The target is a DUF3024 domain-containing protein from Gammaproteobacteria.

Target sequence: MSQYTFPVTPQLNAISEFLSEAHARIQQNFTTINPVVGINQQMRASGIPADVITIDCLTSNRRILIILHDSTPDVARYQFGKRDRDPEKAYREIALNALTADQLYQWMGEYFSE

Starting nanobody, numbered sequentially along the chain: QVQLQESGGGLVQPGGSLRLSCAASGRTSRSDVMSWFRQAPGKEREFVAVAISALSLTFYADSVQGRFTVSRDDAKNTVYLQMNSLKPEDTAVYYCAILLSDFFNIRLQYWGQGTQVTVSS

Folding the sequences together gives this model.
């Protein structure tokens, strides 16, 4: 709502719906992780055609970062990292149609439980 | 406080090349979003290229893809724009911009003063 200051792309809308489902499943099945999803459109506000999604686990201090950019609408770029330091590894790519609620649930359950 | 200083602009013939530099003074981070924009007279400022060192990520506006290359030297706090196969429509003031990021919590945007690129016979 107030986090969307620009039009929501189809890619952002699809991922957001899957994230909402995966987040609910995580809260139902895990007691020690409570992910916080953030959507950041500050790059778009500056004229850069991209959006950033962060999924943060405060308990483990871990972060899944996802970048969606308009020129490659069928690909999401992501990195598993930490909330309090710069990433040490380059991003990886996944086809957008593979980034389902099941995939996001698996990422969160596995990476935030390590 | 971050200050950005562009250099390398000038007059060049169509088909020629220029390399722009943007030196940042002050604190920077590999997760900062460093970018190039341009503005031709009577037009809106438009995105050209972006580099994020922490992700090894670059991407470009469609109009410059394959002709321009952005890179960053983290040790020098400098971002570069190599412009090849220049066309008259590339004539513009080129601006460097940075979005400061604390671990991808983006908070502040800074702009340079701009450098003129003129492509004409």
């Amino acid at each position: 709502m107030s986090q969307y200051t620009f039009p929501v792309t189809p890619q952002l809308n699809a991922i957001s719906e899957f994230l909402s489902e995966a987040h609910a499943r995580i809260q139902q099945n895990f007691t020690t992780i409570n992910p916080v999803v953030g959507i950041n459109q500050q790059m778009r506000a500056s004229g850069i055609p991209a959006d950033v999604i962060t999924i943060d686990c405060l308990t483990s201090n871990r972060r899944i970062l996802i970048i969606l950019h308009d020129s490659t609408p069928d690909v999401a770029r992501y990195q598993f990292g930490k909330r309090d330091r710069d990433p040490e590894k380059a991003y990886r790519e996944i086809a957008l149609n593979a980034l389902t609620a099941d995939q996001l649930y698996q990422w969160m359950g596995e990476y935030f439980s390590e | 406080q971050v200050q950005l200083q562009e250099s390398g602009g000038g007059l060049v013939q169509p088909g020629g090349s220029l390399r722009l530099s943007c030196a940042a003074s002050g604190r920077t981070s590999r997760s900062d979003v460093m970018s190039w924009f341009r503005q031709a007279p009577g037009k809106e400022r438009e995105f050209v290229a972006v580099a994020i060192s922490a992700l090894s990520l670059t991407f470009y506006a469609d109009s410059v893809q394959g002709r321009f290359t952005v890179s960053r030297d983290d040790a020098k706090n400098t971002v570069y724009l190599q412009m090849n196969s220049l066309k008259p429509e590339d004539t513009a003031v080129y601006y460097c911009a940075i979005l400061l990021s604390d671990f991808f919590n983006i908070r502040l945007q800074y702009w340079g003063q701009g450098t003129q690129v003129t492509v004409s016979s």

All structures and changes in binding described here come from computation, not from measurement.

The first candidate carries R30S in the nanobody's CDR1 and is predicted to be harmless, ranking about level with the starting design. R30 only grazes the target's D86 and P87, while the shorter serine forms a hydrogen bond to D86. Trading a marginal contact for this bond brings no clear benefit, so the starting design remains the reference, the best so far against which each candidate is judged.

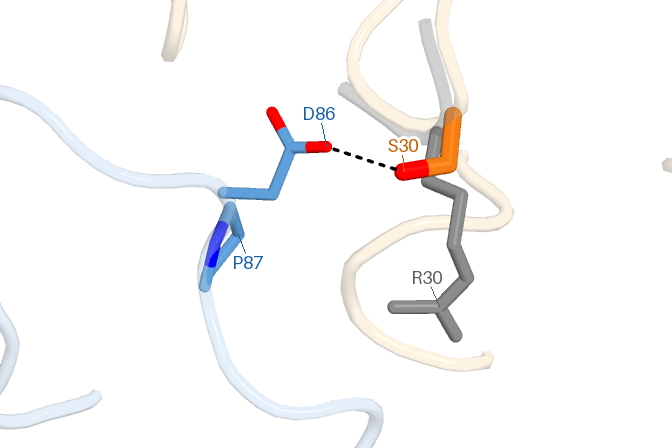
R30S beside the target's D86 and P87, with the old side chain in gray, the new one in orange and target residues in blue. Throughout, dashed lines are the polar contacts of just the one model drawn; the text counts only contacts that most of the models share.

Combining R30H in CDR1 with I106L and R107G in CDR3 is predicted to improve binding. H30 both hydrogen-bonds to the target's D86 and rests against it. I106 reaches only the target's Q42, but leucine, which branches farther from the backbone, also reaches M43 in the same helix. G107 replaces an arginine that hardly meets Q42 and makes a backbone hydrogen bond to that residue, perhaps helped by glycine's flexibility.

Elsewhere, the binder's S31 settles against target D86, its I52 meets M43, and its A54 forms a backbone-to-backbone hydrogen bond with K89, while its L57 loses the target's I67. The gain cannot be assigned to any one mutation, and all three go into the new reference.

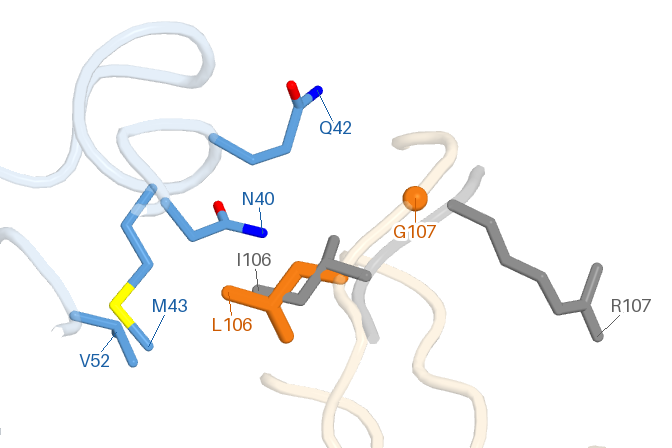
I106L and R107G with the target's N40, Q42, M43 and V52.

S29N, in CDR1, leaves predicted binding essentially unchanged. The serine just brushes the target's D86, and the asparagine has no consistent contact at all. The position seems too peripheral for this polar exchange to matter, and S29 stays.

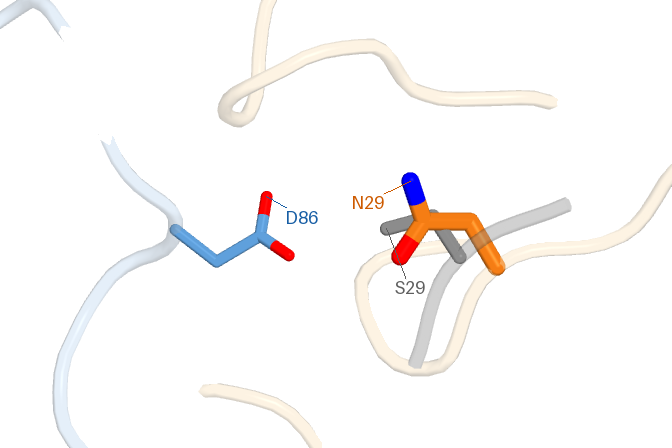
S29N near the target's D86.

With L55K in CDR2 and L99P in CDR3, the candidate ranks far lower and has no reliably modelled complex. In the reference, L55 lies against the target's L65, I67, Q79 and P87, a mostly nonpolar patch where a lysine's charge would probably be hard to accommodate. L99 covers the target's Q42 and M43, and proline would shorten that reach while constraining the base of CDR3. Either mutation could be responsible, and neither is kept.

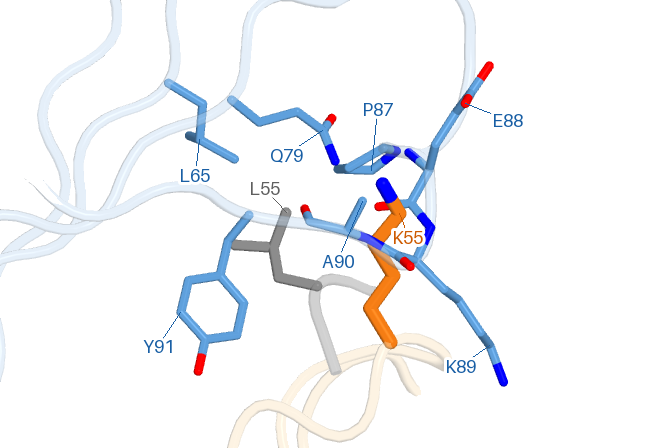
L55K overlaid on the reference pose, among the target's L65, Q79 and the stretch from P87 to Y91.

The CDR2 pair V50P and A54Y is predicted to impair binding severely. No dependable pose emerges, so only the old contacts offer clues. V50 touches the target's I48, and proline may distort the strand that presents it. A54 sits against the target's P87 with its backbone bonded to K89, a close approach that may leave no space for a tyrosine ring. The reference is unchanged.

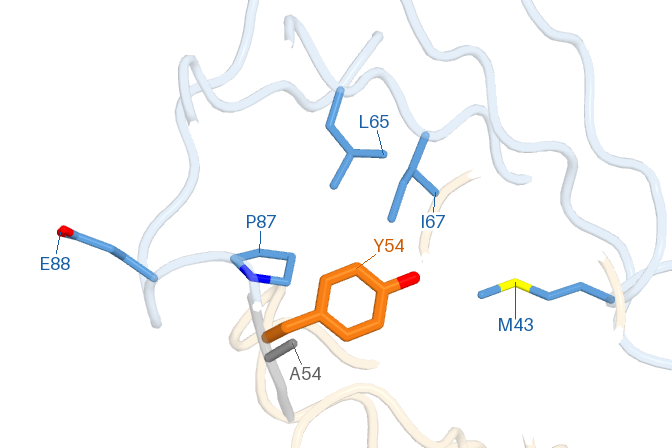
A54Y placed on the reference pose, with the target's M43, L65, I67, P87 and E88.

A candidate with F59Q in CDR2 and F103R in CDR3 scores far below the reference, and its placement on the target is uncertain. F59 rests on the target's I67, H69 and R77. F103 lies along the target's D84, R85 and D86, and its backbone hydrogen-bonds to R63. Arginine might look suited to those aspartates, but it would also sit near the target's own arginines. Losing broad aromatic surfaces is a plausible cause, although the two mutations cannot be separated. Both phenylalanines stay.

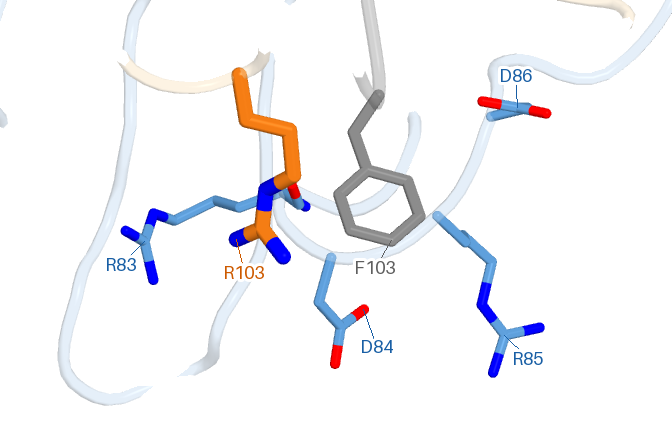
F103R superimposed on the reference pose beside the target's R83, D84, R85 and D86.

On its own, I52P in CDR2 is predicted to be very harmful. The isoleucine makes a hydrophobic contact with the target's M43, whereas the proline variant yields no trustworthy pose. Proline has less reach, lacks a backbone NH and restricts the chain, so it may both give up that contact and misshape the loop carrying the binder's A54 and L55. I52 is retained.

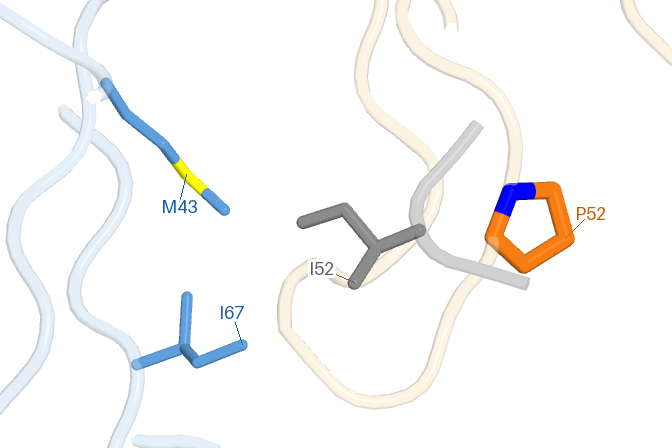
I52P laid onto the reference pose, with the target's M43 and I67.

When S35M in CDR1 joins A54W and L55W in CDR2, the modelled interaction gets much weaker, with no convincing arrangement of the two proteins. All three mutations enlarge side chains that already meet the target: S35 at I48, A54 at P87, and L55 at L65, I67, Q79 and P87. Crowding is a reasonable inference, since extra hydrophobic bulk helps only where there is room for it. The set is discarded.

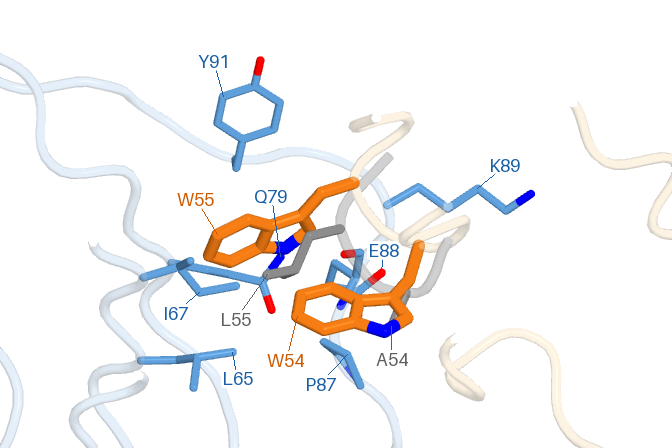
A54W and L55W with target residues including L65, I67, Q79, P87 and Y91.

Q109N, near the end of CDR3, is predicted to be helpful. Glutamine both touches and hydrogen-bonds to the target's S46. Asparagine, with the same amide on a shorter side chain, keeps the touch but loses the bond. The contacts do not explain the improvement, though they show that a design can rank higher without that hydrogen bond. N109 becomes part of the reference.

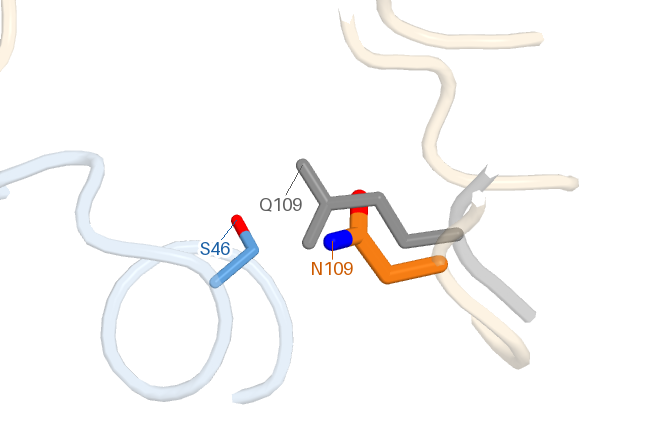
Q109N next to the target's S46.

The combination of I52L and L55I in CDR2 with L100K in CDR3 ranks lower. The binder's residue 52 shifts from the target's M43 to I67. I55 keeps only the target's P87, giving up L65, I67 and Q79, and a new hydrogen bond from the binder's S56 to the backbone of target K89 evidently does not compensate. Neither leucine nor lysine at position 100 has a stable contact. The thinner packing at 55 is a plausible but unisolated cause, and the reference stands.

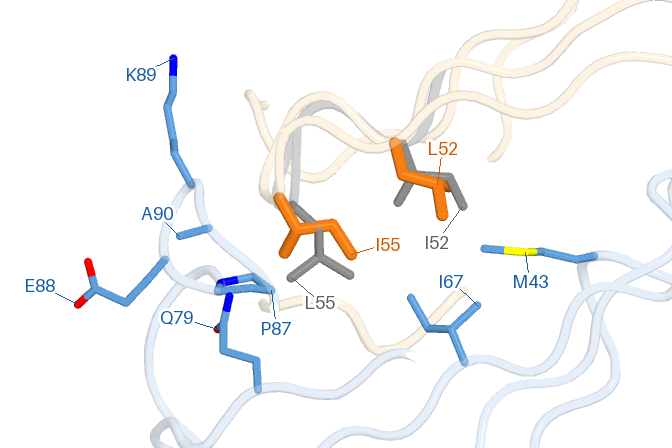
I52L and L55I with target residues including M43, I67, Q79, P87 and K89.

With L99I and D102R, both in CDR3, the modelled interaction gets stronger. I99 keeps the leucine's contacts with the target's Q42 and M43 and adds S46, covering more of the helix. The binder's F103 gains a backbone hydrogen bond to target D86, while its V33 loses contact with M43. Position 102 holds no lasting contact before or after, although reversing its charge could act indirectly, through loop shape or longer-range electrostatics. Their separate effects are unknown, and both mutations are carried forward.

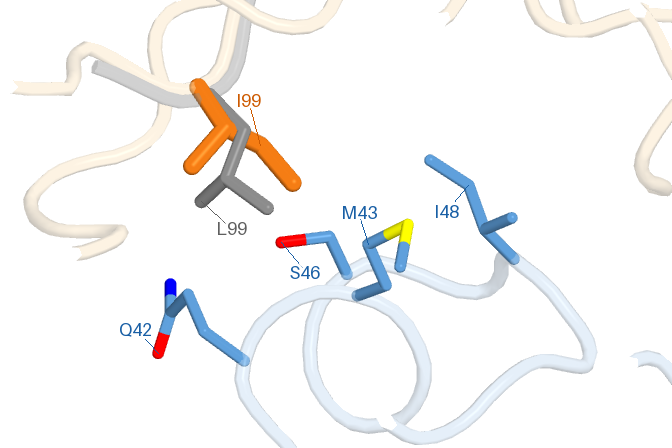
L99I with the target's Q42, M43, S46 and I48.

Pairing V50I in CDR2 with the reversion I99L in CDR3 is predicted to impair binding sharply. The larger I50 keeps the target's I48 and adds M43, which the binder's V33 also regains. However, L99 no longer reaches the target's S46, and the binder's framework residue F37 loses it too. Packing around S46 may matter more than further contact with M43, or the extra bulk at 50 may displace its neighbours. V50 and I99 remain.

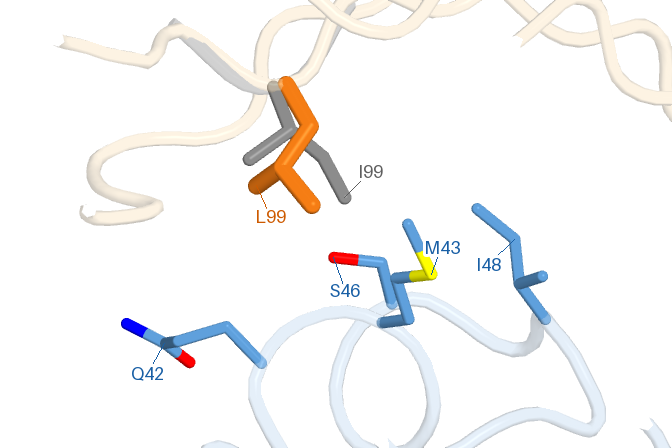
I99L with the target's Q42, M43, S46 and I48.

The single CDR2 mutation L57F ranks far lower. Locally it looks attractive, as the ring keeps the leucine's contacts with the target's R77 and Y91 and adds I67. The binder's V33 also meets target M43, and its N109 hydrogen-bonds to S46. But the binder's I52 loses M43, its L55 loses I67, and its framework residue D74 loses a salt bridge with the target's K89. The larger ring seems to win its own contact by unsettling those around it, so L57 is kept.

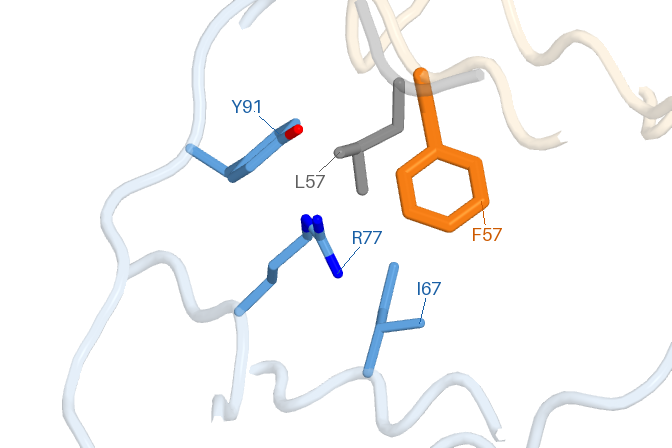
L57F against the target's I67, R77 and Y91.

Together, F59D in CDR2 and G107V in CDR3 are predicted to be highly harmful, leaving no well-defined pose. F59 now lies on the target's H69 and R77. An aspartate could in principle pair with that arginine, but it cannot replace the ring's surface. Valine at 107 may disfavor the backbone shape that lets glycine hydrogen-bond to the target's Q42. Either could explain the result, and both are dropped.

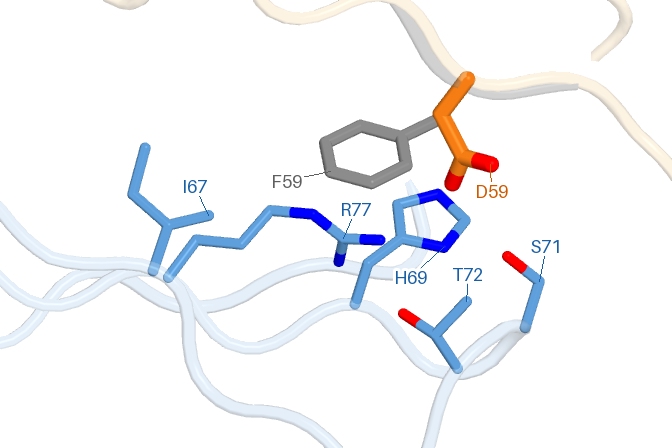
F59D overlaid on the reference pose, with the target's I67, H69, S71, T72 and R77.

S31R in CDR1 with V50W in CDR2 scores far below the reference, and the complex cannot be modelled with confidence. S31 hydrogen-bonds to the target's D86, and an arginine, despite its complementary charge, may be too long for that geometry. Tryptophan demands much more room than V50 occupies beside the target's I48. Each enlargement at 50 has fared badly, though always in company with another mutation. The reference keeps S31 and V50.

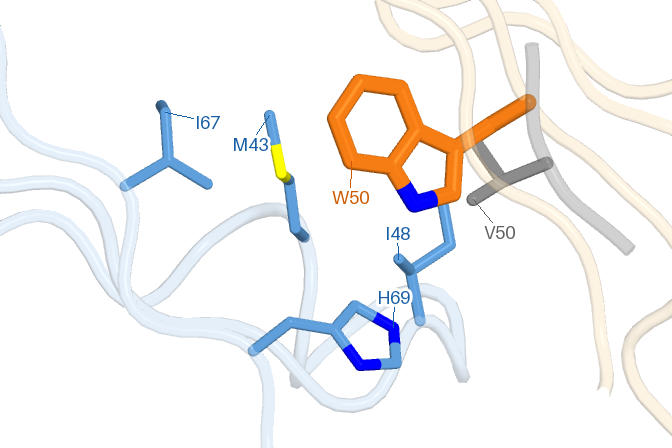
V50W with the target's M43, I48, I67 and H69.

L106I, which restores the starting residue in CDR3, makes the modelled interaction much weaker. Isoleucine keeps the target's Q42 but loses M43. The binder's V33 picks up M43 and its N109 bonds to target S46, without rescuing the design. Because this mutation stands alone, it shows that leucine is preferred here in the current reference, probably because its branching lets it reach both helix residues. L106 stays.

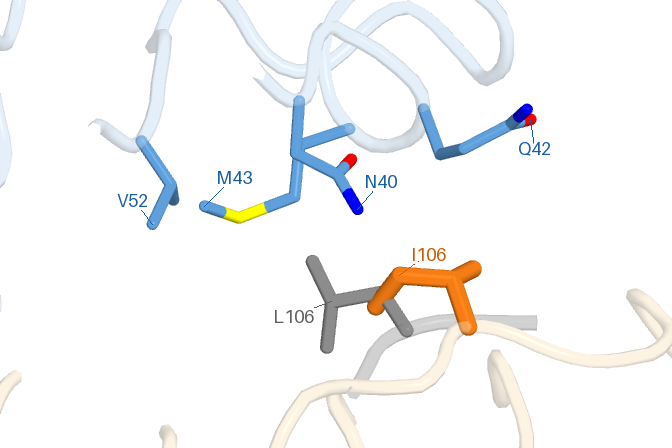
L106I with the target's N40, Q42, M43 and V52.

The best design overall is the reference reached with L99I and D102R, which also carries R30H, I106L, R107G and Q109N. It ranks far higher than the starting nanobody, and its interface is predicted with confidence.

Final sequence: QVQLQESGGGLVQPGGSLRLSCAASGRTSHSDVMSWFRQAPGKEREFVAVAISALSLTFYADSVQGRFTVSRDDAKNTVYLQMNSLKPEDTAVYYCAIILSRFFNLGLNYWGQGTQVTVSS

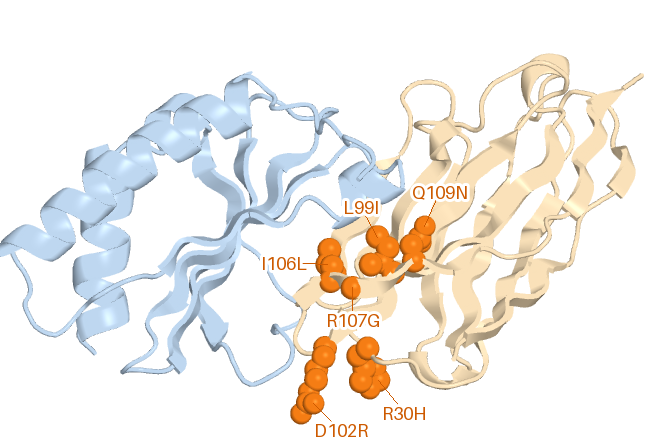
The final complex, with the target in pale blue, the binder in pale orange and side chains that differ from the start as orange spheres.

For this target, the predictions favor closely fitted nonpolar side chains, with shape mattering as much as size. The target's helix at Q42, M43 and S46 is best met by the binder's I52, I99 and L106, with G107 supplying a backbone hydrogen bond and asparagine preferred to glutamine at 109. The adjoining target loop around I48 takes the binder's compact S35 and V50 and its framework aromatics F37 and F47. Across the target's strands and nearby P87 and Y91, the favored binder presents leucines at 55 and 57 and phenylalanines at 59 and 104, though 104, like 37 and 47, was never varied.

Along the target's loop from D84 to K89, the modelled complex uses the binder's F103 ring, a small A54 that bonds through its backbone, S31 bonded to D86 and D74 paired with K89. Nearby, the binder's N105 hydrogen-bonds to the target's R63. Binder positions 29 and 30 tolerate the polar exchanges tried.

The predictions argue most directly against proline at binder position 52, phenylalanine at 57 and isoleucine at 106. Less directly, since the mutations came in groups, they discourage proline at 50 or 99, added bulk at 31, 35, 50, 54, 55 or 107, and polar or charged replacements for L55, F59 and F103. A new contact is not enough for a predicted gain when it costs the packing already in place.